# Designing a minibinder for a DUF261 family protein

The target is a DUF261 family protein from Entomospira.

Target sequence: MIKQNDPNLRTEIQSFGCNFLAHLAMHREDWQAYEVEDIYQRALARDIIDGNCRVQKPQDLLALLGSQLRQIGGVTLLTTPTYWGVAENDARVQFRIARWRQRHTKHQHFTLYNRLGQIYDPFDARIASYSLEPEQLMGYQFYG

Starting minibinder: NLKPIGDKDIDNLLEFLKELAKELGVKATKENKERAVRKSKEFMESKGVDVPDEFIEFLIMTYVFGQQ

Backbone model:
């Protein structure tokens, strides 16, 4: 899986692209930097992302990719990093994206989970980062 | 001999990064990132603190090059 800090990625993706990359990874695992840039430009042109690669329209991003995934309703605020052990466990959910807040900078970091656990941290920041506080969990399921 | 990073150490590192940003361009080149990581690591080691390179780069990209 591509790393967010790949020097072939534009600065905006390296700085803010973790949610964007997490969405791409739900569709495909083998993205190359030039392919990521193509999706970035297409998404930017459609106002799906802003100029800092922040995902504004996540459902439209999935549609742009041709994904069968839909973001399910509701946003769960978490005080602990528990994503499959809560009452929200829905057997139809295929992926979750967790949003974390870095305590000191207030930066929002995003990590991708399937039913078995974390499958992608675009920056590999979690191992060293006791200062990431869980904030939000979003679910994604195949449509139908 | 080096201590794990704590909350005050992160505050000190962020203050150092703010000054370092004045020397860095707006582009996150490989060379600029590597230099910034090295300088930040040396700063933290001078304070007796061990910081993983990945965490320093995370802060550099999201705080320095991300412009907050």
């Amino acid at each position: 899986m591509i790393k967010q800090n790949d020097p072939n990625l534009r600065t905006e993706i390296q700085s803010f692209g973790c949610n964007f990359l997490a969405h791409l990874a739900m569709h495909r695992e083998d993205w190359q930097a030039y392919e990521v840039e193509d999706i970035y430009q297409r998404a930017l042109a459609r106002d799906i992302i802003d100029g800092n690669c922040r995902v504004q329209k996540p459902q439209d991003l999935l549609a742009l990719l041709g994904s069968q995934l839909r973001q399910i309703g509701g946003v769960t605020l978490l005080t602990t990093p528990t994503y499959w052990g809560v009452a929200e466990n829905d057997a139809r959910v295929q992926f979750r994206i967790a949003r974390w807040r870095q305590r000191h900078t207030k930066h929002q970091h995003f990590t991708l989970y399937n039913r078995l656990g974390q499958i992608y941290d675009p920056f590999d920041a979690r191992i060293a980062s006791y200062s990431l506080e869980p904030e939000q969990l979003m679910g994604y399921q195949f449509y139908g | 001999n080096l201590k794990p990073i704590g909350d005050k150490d992160i505050d000190n590192l962020l203050e150092f990064l703010k000054e370092l940003a004045k020397e860095l361009g707006v582009k996150a080149t490989k060379e600029n990132k590597e230099r910034a990581v090295r300088k930040s690591k040396e700063f933290m080691e001078s304070k007796g603190v061990d910081v993983p390179d990945e965490f320093i780069e995370f802060l550099i990209m999201t705080y320095v090059f991300g412009q907050q």

All structures and outcomes below were computed, so they describe how good an interface looks in prediction, and none has been tested by experiment.

## Helix 3 and the surface around the target's F123

The first variant was F58->I, in the binder's third helix, where the phenylalanine lay against the target's H107, H109 and F123. Predicted binding was sharply reduced compared with the starting design. The variant could not be placed on the target with confidence. Isoleucine is hydrophobic too, but it is shorter and branches near the backbone, so it probably could not replace a flat ring among aromatic neighbors.

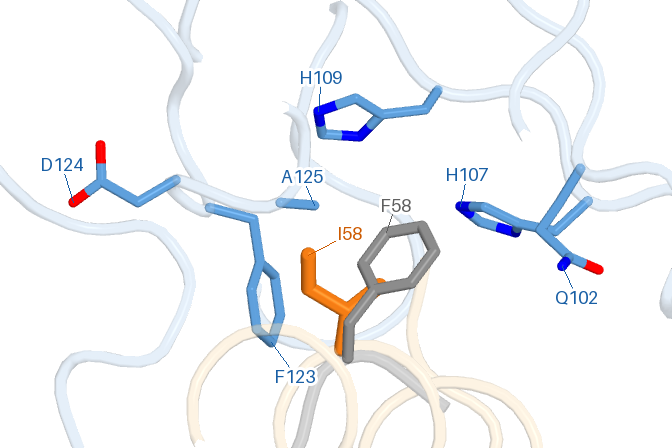
F58->I overlaid on the earlier design's pose near the target's H107, H109 and F123, with the old side chain in gray, the new one in orange and target residues in blue. The close-ups each come from a single predicted structure, whose polar contacts are dashed; some don't hold up in repeat predictions, and the text doesn't count them.

One turn earlier in the helix, E54->Q changed a glutamate that only grazed the target's F123 and D124. The calculation favored it, and this variant became the reference, the design to which the next mutations were applied. Q54 made a hydrogen bond to the backbone of the target's F123, and the binder's F65 came to rest on the target's T11. The amide can donate a hydrogen bond where a carboxylate cannot, and removing a negative charge near D124 may also have helped.

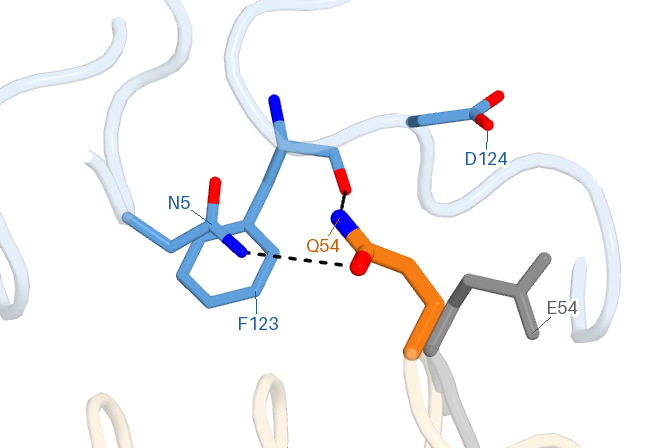
E54->Q beside the target's N5, F123 and D124.

The next variant combined D11->N, F55->A, E57->Q and F58->L. D11 had brushed the target's H104, and F55 had sat on its A128. E57 had hydrogen-bonded to the target's N5 and leaned on F123, while F58 occupied its aromatic patch. The set ranked far worse and gave no reliable pose. Removing both phenylalanine rings is a plausible cause, though the individual effects cannot be separated.

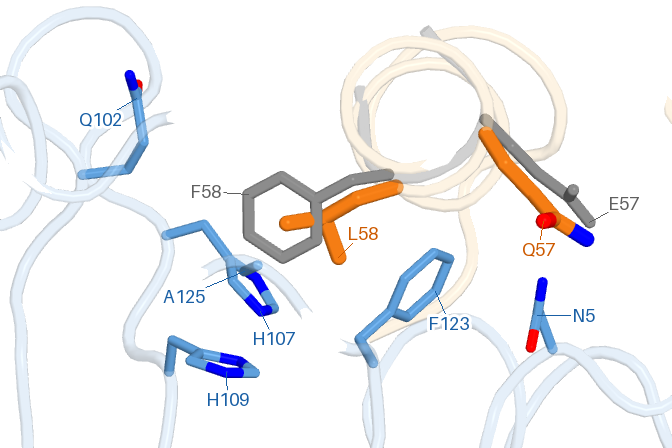
F58->L and E57->Q overlaid on the earlier design's pose, near the target's N5, H107, H109 and F123.

## The edge at the target's T11 and F16

A28->H, A36->Y, P52->D and G66->A were made together. A28, in a loop, had rested on the target's T11 and hydrogen-bonded to it through the backbone. G66 had just reached the target's S15 and F16, while A36 and P52 had no lasting contact. Predicted binding improved, and all four mutations were carried into the new reference.

H28 both touched and hydrogen-bonded to T11, and the new methyl group of A66 met F16. D52 skimmed the target's A125 and R126, and Y36 stayed clear. Meanwhile, the binder's K33 lost its hydrogen bonds to the target's N5 and Q14, and F65 left T11. Alanine's preference for helices and its contact with F16 could have contributed, but no single mutation can take the credit.

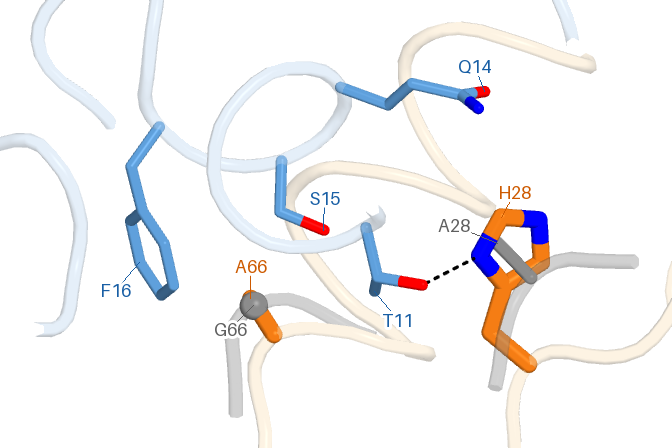
A28->H and G66->A with the target's T11, Q14, S15 and F16.

## The middle of helix 3

F58->N altered a ring that now touched the target's A125 and I127 as well as H107, H109 and F123. It was predicted to be strongly deleterious. No dependable pose emerged, likely because a small polar amide covers little of this patch and is costly to remove from water.

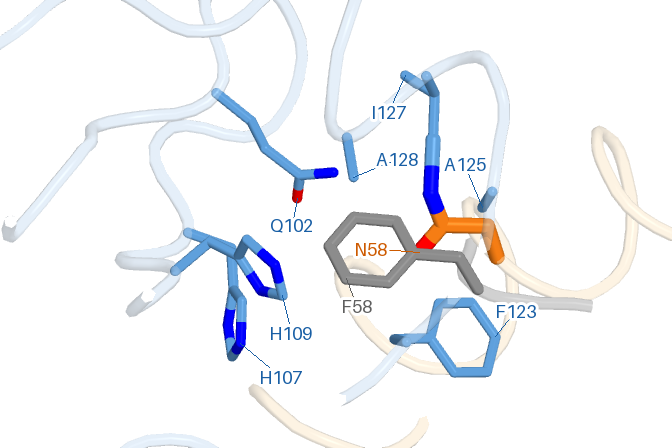
F58->N among the target's H107, H109, F123, A125 and I127.

M61->Y replaced a methionine that lay on the target's Q14 and F123, with its backbone hydrogen-bonded to the target's S15. This variant ranked worse than the reference. Tyrosine reached the target's N5 and hydrogen-bonded to Q14, and the binder's H28 also touched Q14. However, the S15 bond was gone, as were the hydrogen bonds from H28 to the target's T11 and from Q54 to N5. The large, rigid ring may have made room for itself at its neighbors' expense.

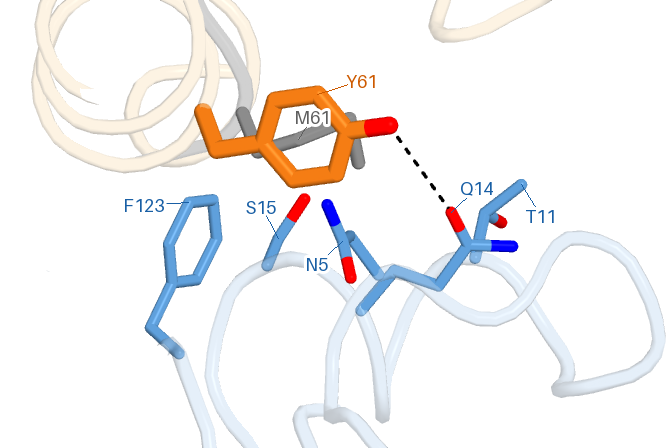
M61->Y with the target's N5, T11, Q14, S15 and F123.

With L59->F, the change fell on a leucine that only brushed the target's T105. The calculation strongly disfavored it. The new ring did settle on the target's Q102 and T105, and the binder's H28 and K33 gained contacts around the target's Q14 and S15. But F58 came off the target's H107, M61 lost its backbone bond to S15, and H28 lost its bond to T11. Extra bulk here seems to have unseated helix 3.

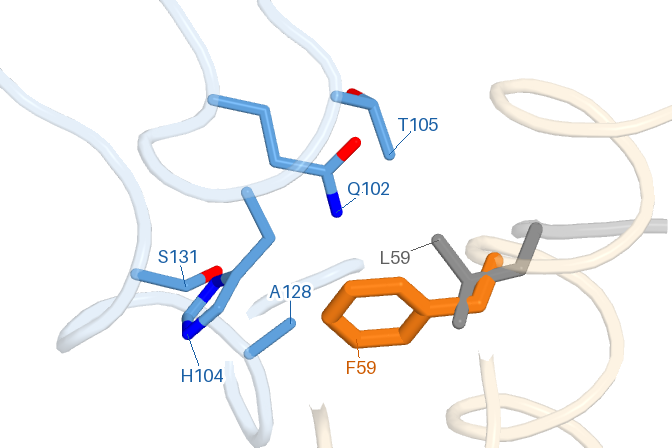
L59->F near the target's Q102, H104 and T105.

## Helix 1 and the target's histidines

In the binder's first helix, L14->E changed a leucine that covered the target's H104 and T105. Predicted binding dropped steeply. The complex could no longer be modelled with confidence, perhaps because a carboxylate is hard to accommodate in a spot that leucine had shielded from water.

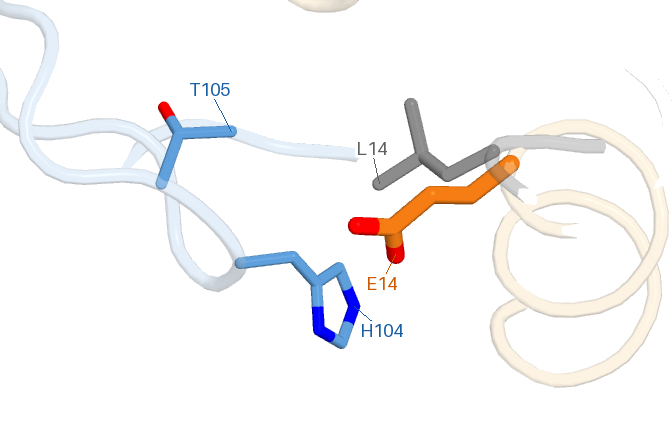
L14->E beside the target's H104 and T105.

F58->M returned to the ring lying among the target's H107, H109, F123, A125 and I127. It ranked much worse. Methionine held on to F123 alone, and the binder's H28 lost its hydrogen bond to the target's T11. A long, flexible hydrophobic chain apparently could not cover the histidines as the broad ring did.

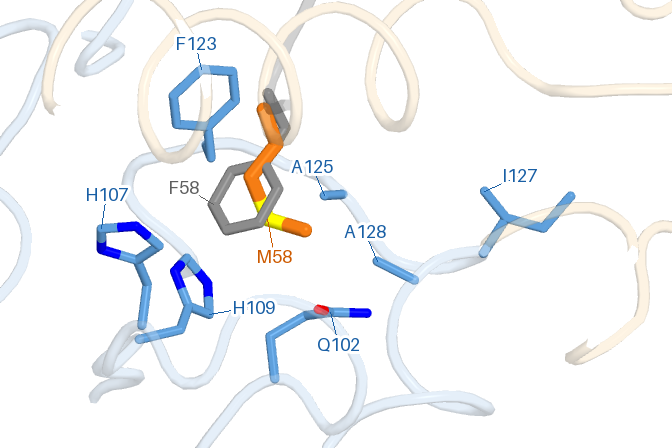
F58->M among the target's H107, H109, F123, A125 and I127.

D7->A removed an aspartate that formed a salt bridge with the target's R103 and a hydrogen bond with H104. The mutation was predicted to be highly deleterious. Alanine scarcely reached H104, and the binder's I5 slipped off the target's Y130. The hydrogen bonds of H28 and Q54 to the target's T11 and N5 also disappeared, and new contacts, including a backbone bond from F55 to Y130, did not compensate. The aspartate probably helped hold this end of helix 1 against the target's loop.

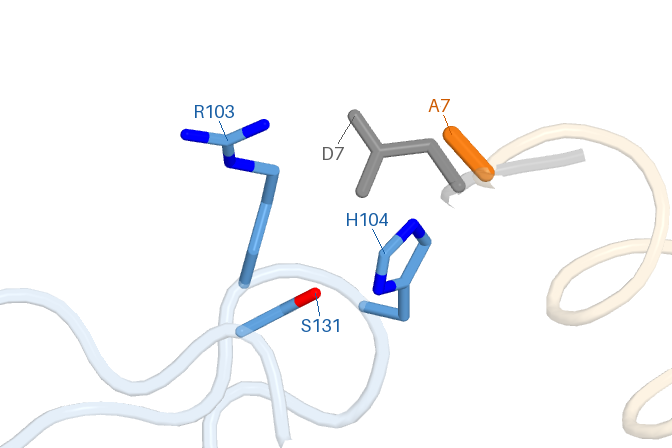
D7->A near the target's R103, H104 and S131.

L14->S put a small polar residue in place of the leucine on the target's H104 and T105. Predicted binding was greatly reduced. Serine made no lasting contact, and the binder shifted. D7 lost both the target's R103 and H104, and I5 left Y130, while H28 and K33 gained contacts around the target's Q14 and S15. In this design, the leucine seemed to help keep helix 1 and its salt bridge in place.

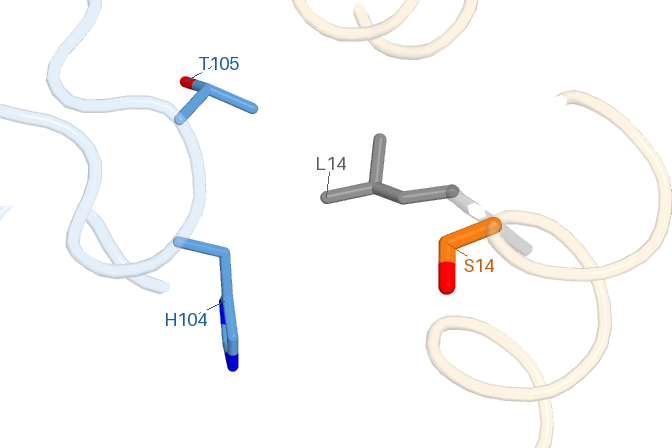
L14->S beside the target's H104 and T105.

L14->D swapped the same leucine, with its H104 and T105 contacts, for aspartate. This was heavily disfavored as well. As with glutamate, no trustworthy pose was found, which suggests that the spot tolerates a negative charge poorly at either chain length.

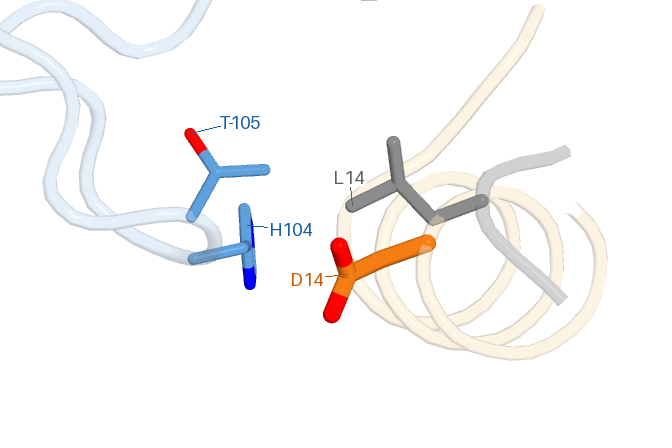
L14->D beside the target's H104 and T105.

## The faces at the target's Q14, F16 and H107

One variant brought together H28->F, K33->Q, F58->D and T62->K. H28 had hydrogen-bonded to the target's T11, K33 had lightly touched its N5 and Q14, F58 had filled the aromatic patch, and T62 had rested on the target's H107. The combination ranked far below the reference, and its placement was uncertain. Given the earlier changes at position 58, aspartate there may have been enough, but this variant did not isolate it.

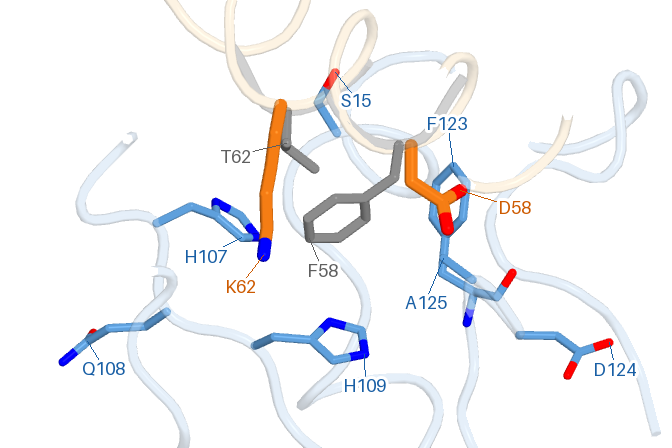
F58->D and T62->K overlaid on the earlier design's pose, near the target's S15, H107, H109 and F123.

Near the end of helix 3, A66->N changed the alanine that touched the target's F16. The predicted effect was a large loss of binding. Asparagine still touched F16, so the contacts do not explain the drop. Its polarity and weaker preference for helices are possible reasons.

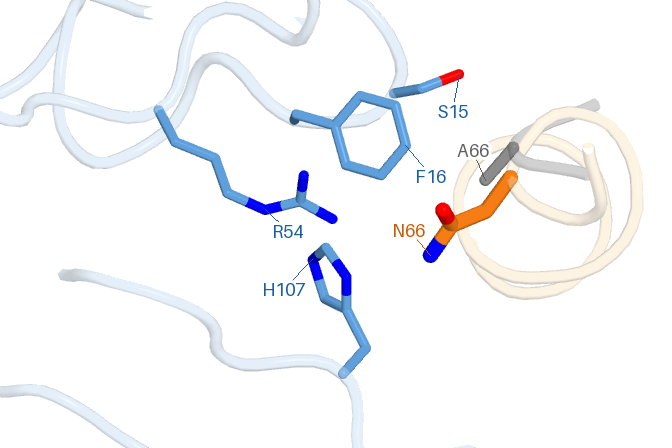
A66->N with the target's S15, F16, R54 and H107.

Another variant carried D7->N, K33->R, Q54->L and F58->Y. D7 had paired with the target's R103 and H104, and K33 had grazed its N5 and Q14. Q54 had hydrogen-bonded to N5 and touched A125, while F58 lay in its usual patch. Together, the mutations were predicted to be deleterious.

N7 hydrogen-bonded to R103 and H104 but could not form a salt bridge. R33 bonded to Q14 and the backbone of N5, whereas L54 made only glancing contacts. Y58 hydrogen-bonded to the target's H109 and lay on F123 and Y130, but no longer on H107. Elsewhere, the binder's M61 left Q14, and H28 traded its T11 bond for contact with Q14. The decline was milder than in the other variants that changed F58, which hints that keeping a ring helped, although the accompanying mutations blur the comparison.

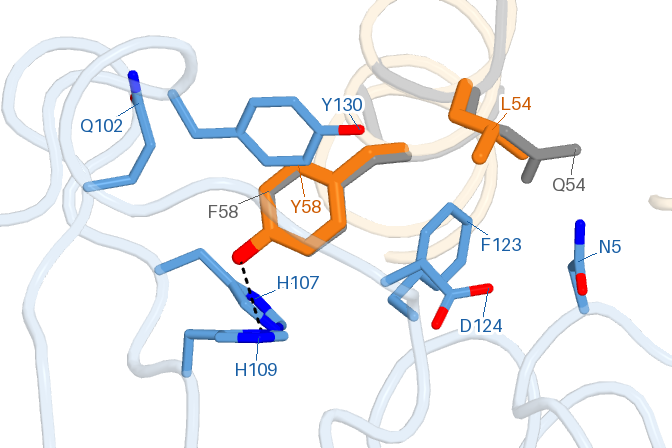
F58->Y and Q54->L near the target's N5, H107, H109, F123 and Y130.

M61->L revisited the methionine on the target's Q14 and F123, whose backbone bonded to S15. It was predicted to be beneficial and became the new reference. Leucine kept those contacts and added the target's N5, while the binder's H28 gained contact with Q14. Tyrosine had made the same additions, so they alone cannot account for the gain. More likely, leucine was compact enough to fill the space without disturbing the S15 bond.

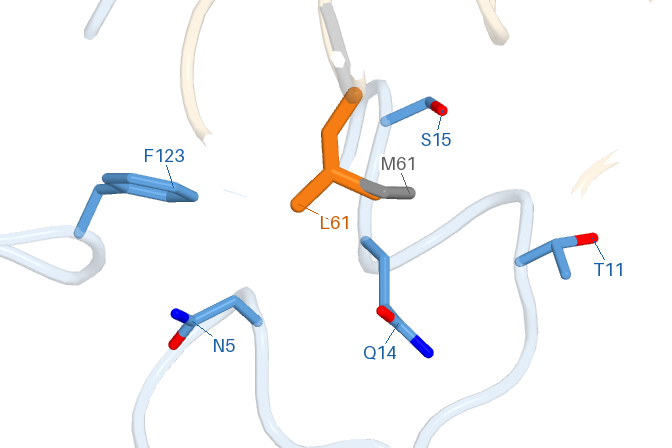
M61->L with the target's N5, T11, Q14, S15 and F123.

## Helix 2 and the contact at the target's H104

K47->R changed a lysine in helix 2 that had no stable contact with the target. Predicted binding was essentially unchanged, and the mutation was not kept. Arginine also stayed away from the target and preserved the charge, so there was probably little for the interface to respond to.

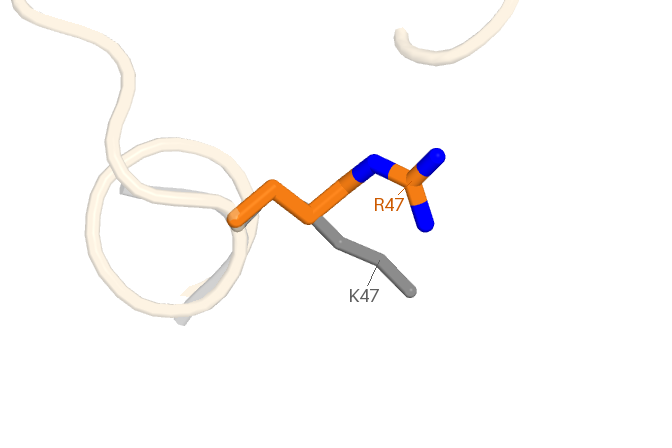
K47->R, with no target residue close enough to be drawn.

L14->S was then made on the reference containing L61, again replacing the leucine on the target's H104 and T105. This time it was predicted to be neutral, and the reference kept its leucine. Serine only grazed H104, but the binder's D7 gained a backbone hydrogen bond to that histidine, and D11 moved against it. Q54 bonded to the backbone of the target's F123, while F55 lost the target's I127.

The two serine variants differed only at position 61. Leucine there may have steadied the pose enough for helix 1 to adjust. A mutation's predicted cost can therefore depend on the rest of the design.

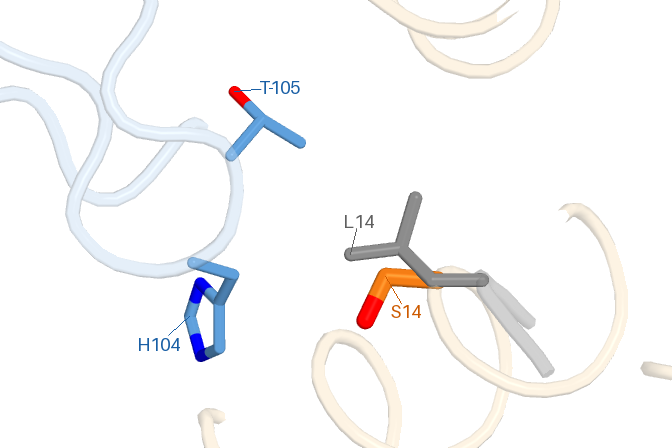
L14->S in the design containing L61, beside the target's H104 and T105.

## The whole interface

The best design was the reference established by M61->L, which also carried A28->H, A36->Y, P52->D, E54->Q and G66->A. It ranked far better than the starting design, and its interface was predicted with confidence.

Final minibinder: NLKPIGDKDIDNLLEFLKELAKELGVKHTKENKERYVRKSKEFMESKGVDVDDQFIEFLILTYVFAQQ

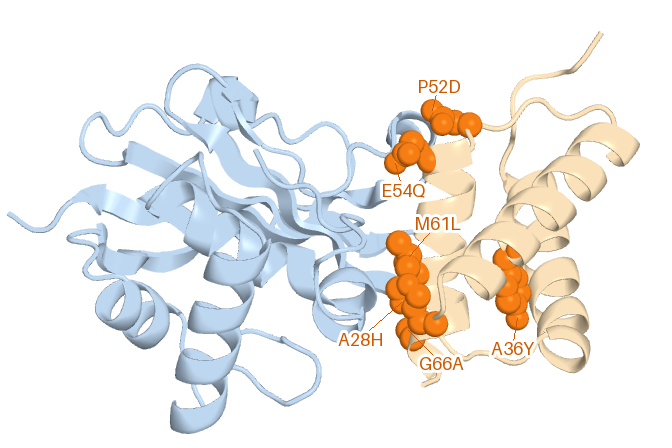
The final complex, with the target in pale blue, the binder in pale orange and side chains that differ from the start as orange spheres.

Against this target, the predictions favor an interface built around helix 3. They most consistently prefer phenylalanine at binder position 58, against the target's H107, H109, F123 and A125. Position 61 does best with a compact hydrophobic leucine on the target's N5, Q14 and F123, and position 54 with a neutral amide that can hydrogen-bond to N5 or the F123 backbone. A small alanine suits position 66, beside the target's F16. Supporting contacts come from the binder's H28 on T11 and Q14, F55 on I127 and A128, T62 on H107 and Y63 on T105, though none of these was tested alone.

On helix 1, the predictions favor aspartate at position 7, facing the target's R103 and H104. Leucine is the safer choice at position 14, since serine was tolerated only alongside L61. The changes to avoid are non-aromatic residues at 58, bulky rings at 59 or 61, acidic residues at 14, alanine at 7 and asparagine at 66. New contacts also deserve caution when they displace existing ones, as several variants that gained them still ranked worse.